Target, an acetyltransferase: MLVMSDKQLPKHILTSIDSYIPFSIEFTDSRLADLYWRCGNGKTCLFELGLSNTGEVIHITLVSINNSNILKNSSNFEFTFPVKNFLPKFDVSDWNIMSEDYSSIFKDDFGCELQLVIGLDYLVLNFLNYEKSIFYFKNEELYFGLNSNKELSSILLTHITAEEIEILKRNF

Starting binder, a 79-residue minibinder: GSFRFPGGVILPEEEIERLTRLVLFIARKFTKPPSPQEQLKEVSEETVKYTLSKRLENLGVKWEDIKDLLFERAREIVQ

The predicted pose of the binder on its target:
């Protein structure tokens, strides 16, 4: 699991929803990740978050998700919890980097159950095995849901076009 | 060009190229080996099948009818 250790000022993002990948998010500084956190089941459900050596978020990709873990919701999204305009930085002390071992840059949490909720103009990715999010860090249309232990427990993407929602419903 | 499949399904070359690139992407994301050649060898066929299943269903193509083509083309790309 990823635990927030610090915060940073918001950055401009580029979001992508297409017929290949449910969603991906990059920052406009186009930086390569140093570390990778992956969760899901490692076979048919995979979420990947790229990090810098200091725990900055570099990119976010929902690579694949089982259709049975997708819910469609006709309600509008409403925030009932605090929101602050920051990007989280995550604790990366659990990576034991070894220069001779390429796999050491990966941390896999394959006990994580993913749920994707597709709303009218938003989507939510929940990490179901974690305590629920109780506050959010917002960066443009992207929100990081954090629980009482400061664990990343959900991802919210808002202002999704009707065309993009249709792509999601048709292809996933 | 185009490719013909059972059931009268015809896919253009560009769709085959996109599916092939998606196989390589899946192999990279689901594995850890440093090279695309190793990633393609390591990835479970079942993982690729499942990840592509909805897209293949929408195209009207069965996995069993296209899998060998996609993996052969993916191998050609990574040599």

The site on the target combines strand residues (R38, L46, E48, V63, S64, F106, D108), loops around Y20, K43 and N66, and helical patches around Y102 and N171. The binder meets it with helix 1, the loop that follows, and helix 3. All structures and binding effects here come from computation, not experiment. Each trial makes one swap in the parent, the best design up to that point.

## Trial 1: T51V

The binder's T51, on helix 3, only grazes target S64. With valine there, the design is a better predicted binder, and it becomes the parent. V51 rests against S64. Valine has threonine's branched shape with a methyl in place of the hydroxyl, so the spot probably suits a small nonpolar group.

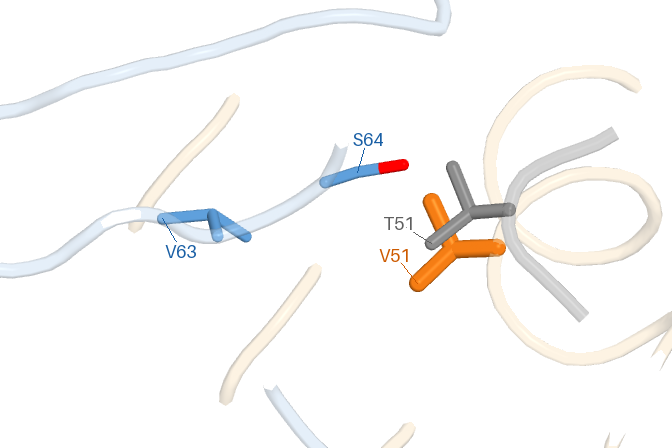
T51V beside target V63 and S64, with the old side chain in gray, the new one in orange and target residues in blue. The close-ups each come from a single predicted structure, whose polar contacts are dashed; only those that persist from model to model count as bonds in the text.

## Trial 2: Y50N

Next door on the binder, Y50 lies against target T44 and N66 and hydrogen-bonds to N66. Asparagine gives a poorer predicted binder and is dropped. N50 reaches only T44, and binder T47 no longer leans on target K43. A small amide probably covers this surface less well than a flat ring.

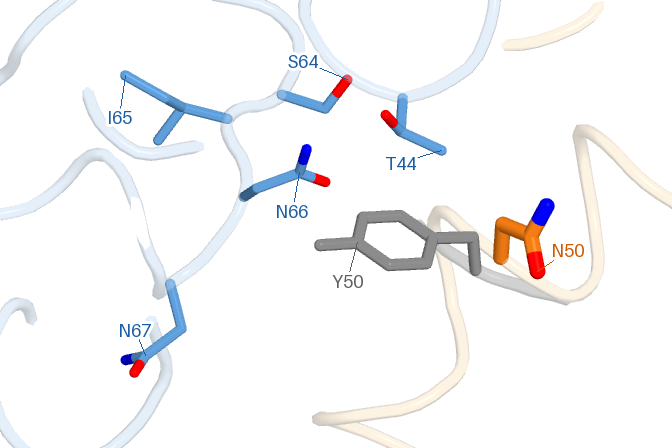
Y50N with target T44, S64, N66 and N67.

## Trial 3: Y50F

This swap removes only the hydroxyl from binder Y50, the group suited to its hydrogen bond with target N66. Predicted binding is about the same, so the parent stays. F50 still touches T44 and N66, suggesting that the ring matters more than the bond. Binder T47 again loses its side-on contact with target K43, so that loss alone is unlikely to explain the asparagine result.

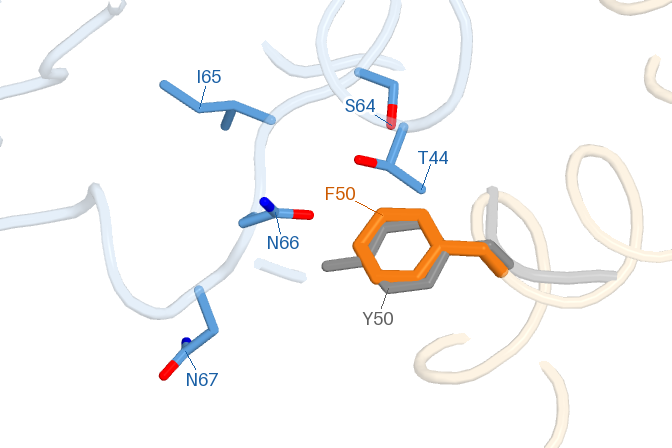
Y50F with target T44, S64, N66 and N67.

## Trial 4: R55E

The binder's R55, on helix 3, hydrogen-bonds to the backbone of target S19 and Y20 and lies against Y20 and F172. The glutamate variant is a poorer predicted binder and is set aside. E55 merely brushes S19 and Y20, while binder V51 loses target S64 and binder N58 loses its bond to the backbone of target R170. A negative charge may be unwelcome near backbone carbonyls, unsettling this stretch of helix.

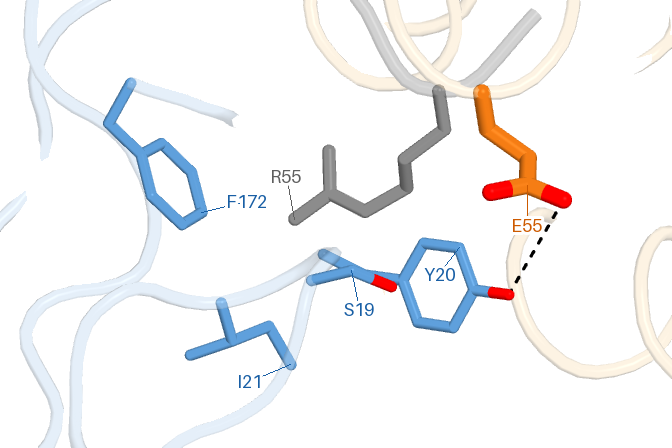
R55E with target S19, Y20, I21 and F172.

## Trial 5: V51L

Binder V51, which rests on target S64, grows by one carbon. The result is a far poorer predicted binder, and valine stays. The complex cannot be modelled with confidence, so there are no new contacts to interpret. Leucine may simply be too long for the gap.

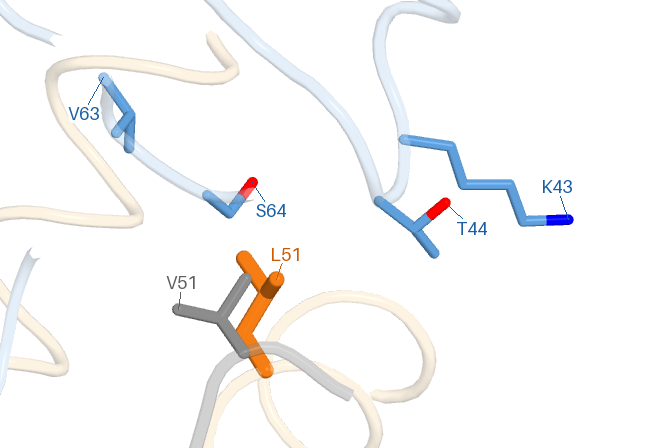
V51L with target K43, T44, V63 and S64.

## Trial 6: L22D

On helix 1, binder L22 sits against target Y20. Aspartate makes a poorer predicted binder, so leucine remains. D22 still touches Y20, and the contacts alone do not explain the drop. A likely cost is pressing a charged carboxylate, which prefers water, against an aromatic ring.

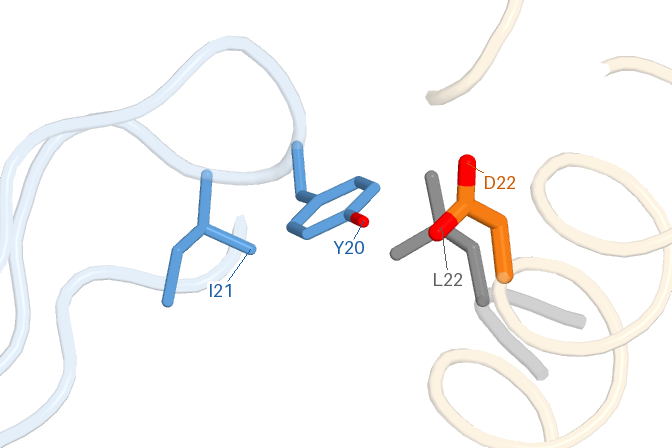
L22D with target Y20 and I21.

## Trial 7: K32F

K32, in the binder's loop, runs along target R38, S103 and F106 and forms a salt bridge with D108, although R38 shares its positive charge. With phenylalanine the design is a poorer predicted binder and is discarded. F32 keeps S103 and F106 but loses R38 and D108. The salt bridge seems to be worth more than relief from the like charge.

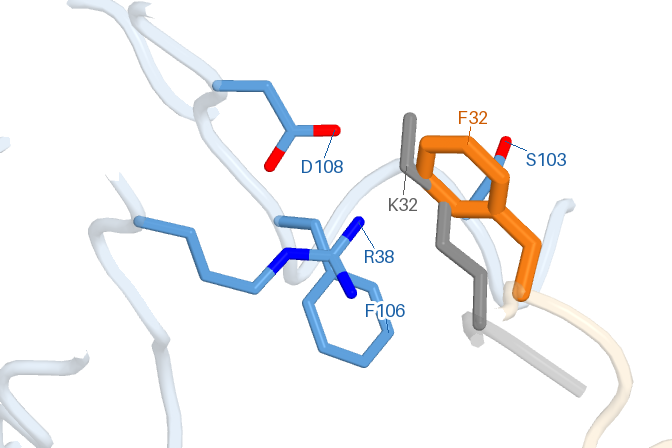
K32F with target R38, S103, F106 and D108.

## Trial 8: P33K

The next binder residue, P33, makes only glancing contact with target Y102. Lysine yields a far better predicted binder, which becomes the parent. The contacts do not account for this: K33 is just as peripheral, and binder T31 loses its backbone hydrogen bond to target R38. Replacing a rigid proline might let the loop settle better, or the added charge might help.

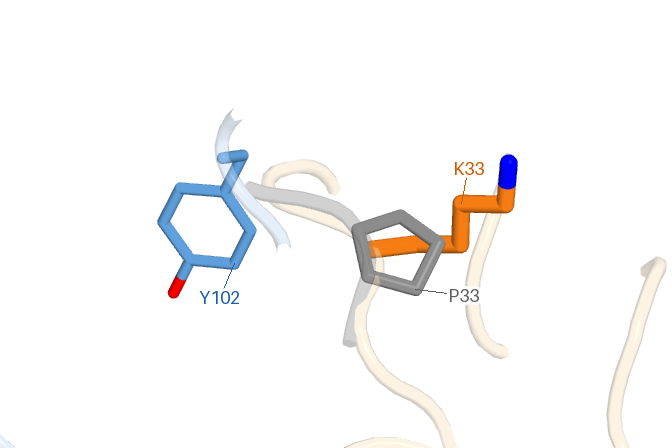
P33K with target Y102.

## Trial 9: K29G

Binder K29, on helix 1, lies across target E48 and V63, forms a salt bridge with E48, and bonds to R38 through its backbone. The glycine variant is a far poorer predicted binder and is not kept. Only the backbone bond survives. Binder R28 takes over pairing with E48 and binder F25 reaches target T61 and V63, but binder T47 stops leaning on target K43. The neighbors apparently cannot replace lysine's combination of charge and long nonpolar stem, and glycine may also weaken the helix.

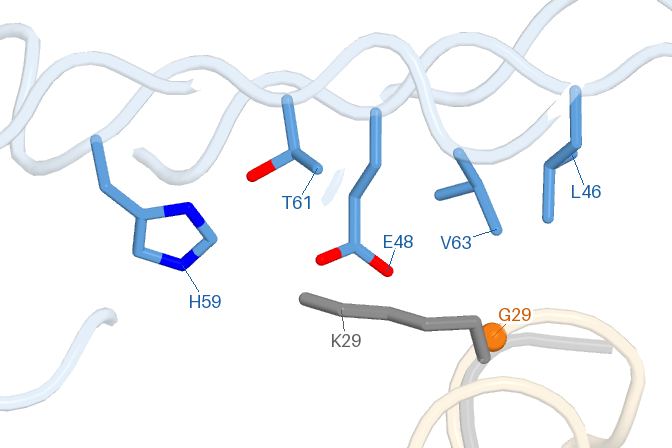
K29G with target L46, E48, H59, T61 and V63.

## Trial 10: V51N

Binder V51, in contact with target S64, is exchanged for a polar amide. This is a poorer predicted binder, and valine stays. N51 does hydrogen-bond to S64, but binder T47 loses all contact with target K43, including its bond to the backbone. Alongside threonine and leucine, this suggests that position 51 needs a compact nonpolar fit more than a hydrogen bond.

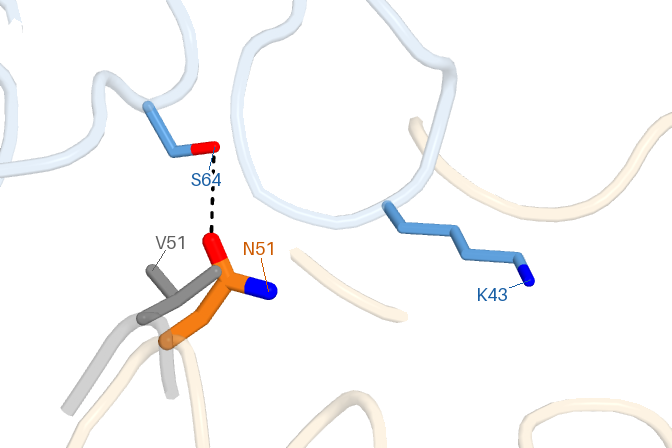
V51N with target K43 and S64.

## Trial 11: R18M

On helix 1, binder R18 lies against target Y20 and hydrogen-bonds to it. Methionine leaves predicted binding essentially unchanged, and arginine is retained. M18 keeps the contact without the bond, which therefore seems to add little.

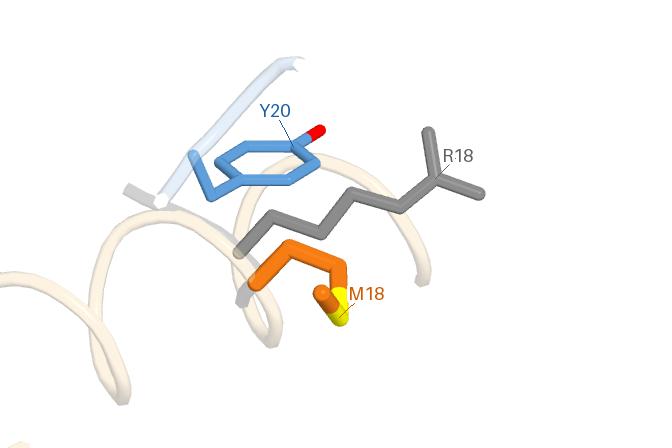
R18M with target Y20.

## Trial 12: R55A

Binder R55, bonded to the backbone of target S19 and Y20 and resting on Y20, is cut back to a methyl group. The variant is neither a better nor a poorer predicted binder, so the parent stands. A55 still touches Y20, and binder L19 now does too. Since arginine's bonds appear dispensable, glutamate probably suffered from the charge it introduced.

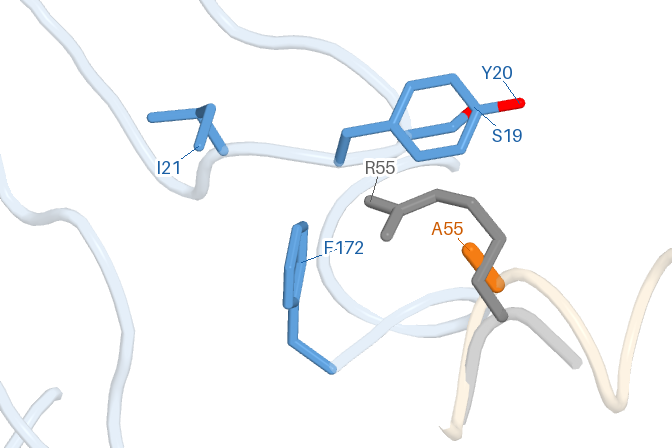
R55A with target S19, Y20, I21 and F172.

## Trial 13: L22H

Binder L22, whose partner is target Y20, is replaced by a polar ring. Histidine makes a better predicted binder and is carried forward as the parent. H22 touches both Y20 and I21 and hydrogen-bonds to the Y20 backbone. Binder L19 also meets Y20, and binder R55 bonds to target N171. Unlike aspartate, histidine can stay neutral and offer both a flat face and a hydrogen-bond donor, which plausibly suits this loop.

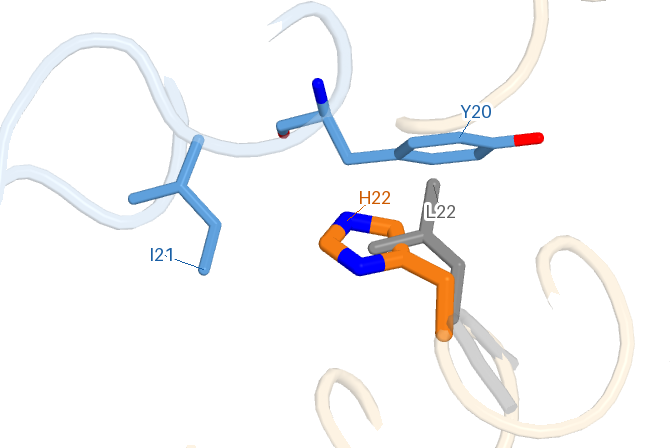
L22H with target Y20 and I21.

## Trial 14: H22I

Binder H22, which contacts target Y20 and I21 and bonds to the Y20 backbone, gives way to isoleucine. The outcome is a poorer predicted binder, so histidine stays. I22 touches only Y20. Binder E15 and L19 lose Y20, R55 trades target N171 for the S19 and Y20 backbone, and binder F30 gains target S64. As with leucine, nonpolar bulk alone seems to hold the loop less well than histidine does.

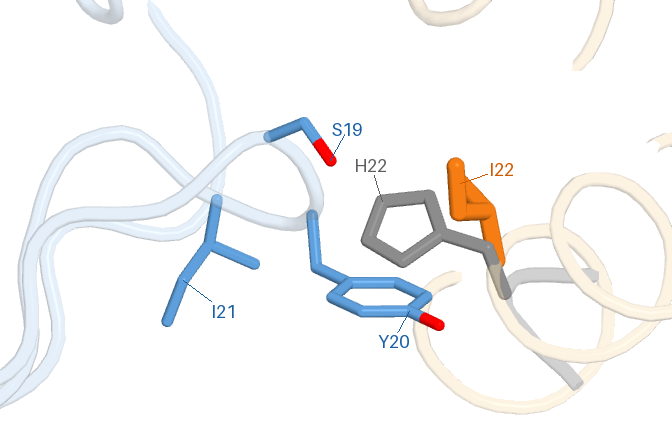
H22I with target S19, Y20 and I21.

## Trial 15: E15K

Binder E15, on helix 1, hydrogen-bonds to target Y20. Reversing its charge gives a comparable predicted binder, and the parent is kept. K15 hardly reaches Y20, while binder R55 shifts to target F172 and the N171 backbone, and binder F30 meets target S64. The E15 bond is probably minor, or is offset by these adjustments.

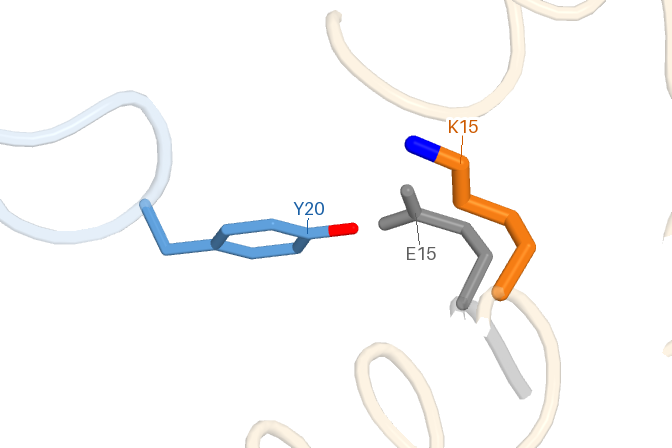
E15K with target Y20.

## Trial 16: R18N

In the current parent, binder R18 rests on target Y20 and hydrogen-bonds to S19. With asparagine, predicted binding hardly moves, and the swap is not adopted. N18 still touches Y20, and binder R55 picks up a bond to S19. As methionine suggested, position 18 seems to need no particular charge or length.

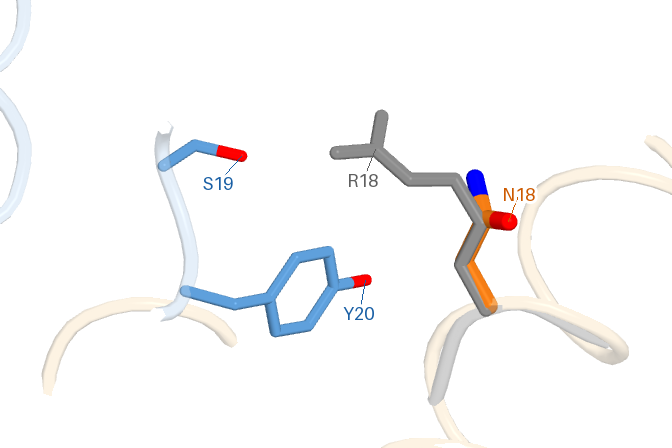
R18N with target S19 and Y20.

## Trial 17: Y50H

Binder Y50, lying on target T44 and N66 and bonded to N66, receives a smaller ring. The design is an equally good predicted binder, or nearly so, and tyrosine stays. H50 touches only T44, just as asparagine did in an earlier parent. Contact with N66 thus looks optional, and the aromatic ring is what the tolerated residues share.

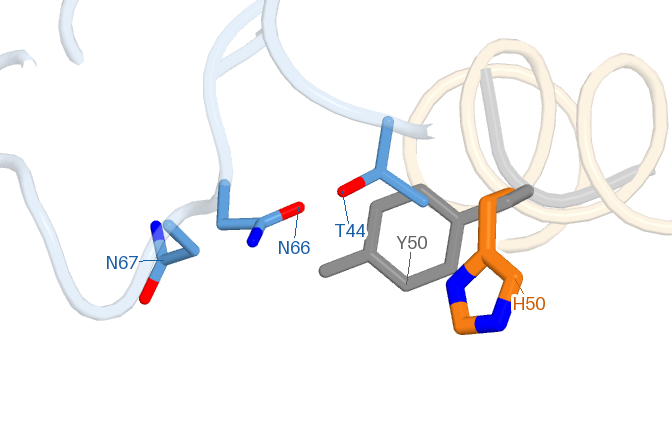
Y50H with target T44, N66 and N67.

## What this target wants

The best design carries L22H/P33K/T51V and is a far better predicted binder than the start, with a confidently modelled interface.

Final binder: GSFRFPGGVILPEEEIERLTRHVLFIARKFTKKPSPQEQLKEVSEETVKYVLSKRLENLGVKWEDIKDLLFERAREIVQ

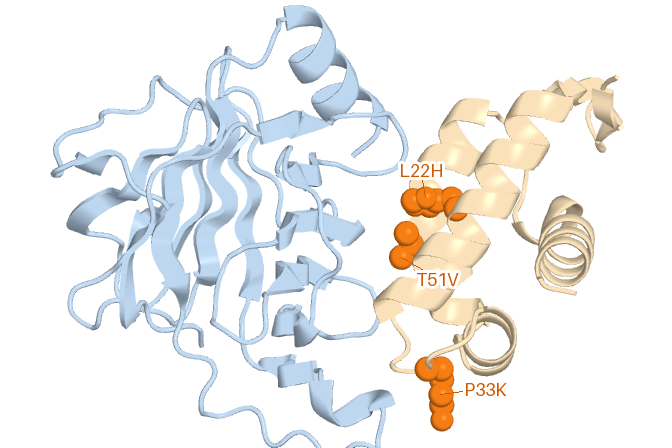
The final complex, with the target in pale blue, the binder in pale orange and the changed side chains as orange spheres.

The predictions favor keeping lysines at binder positions 29 and 32, where they pair with target E48 and D108 and lay their stems along the surface. They favor histidine at 22 for the target's Y20 and I21, a compact valine at 51 against target S64, and an aromatic ring at 50 over target T44. Lysine is strongly preferred to proline at 33, for reasons the contacts leave open.

Binder F25, F30, P34, T47, K54 and N58 also line the modelled interface but were never swapped. Positions 15 and 18 tolerate the changes tried, and 55 accepts alanine. The predictions argue against acidic side chains at 22 and 55, isoleucine at 22, glycine at 29, phenylalanine at 32, asparagine at 50, and a longer or polar residue at 51.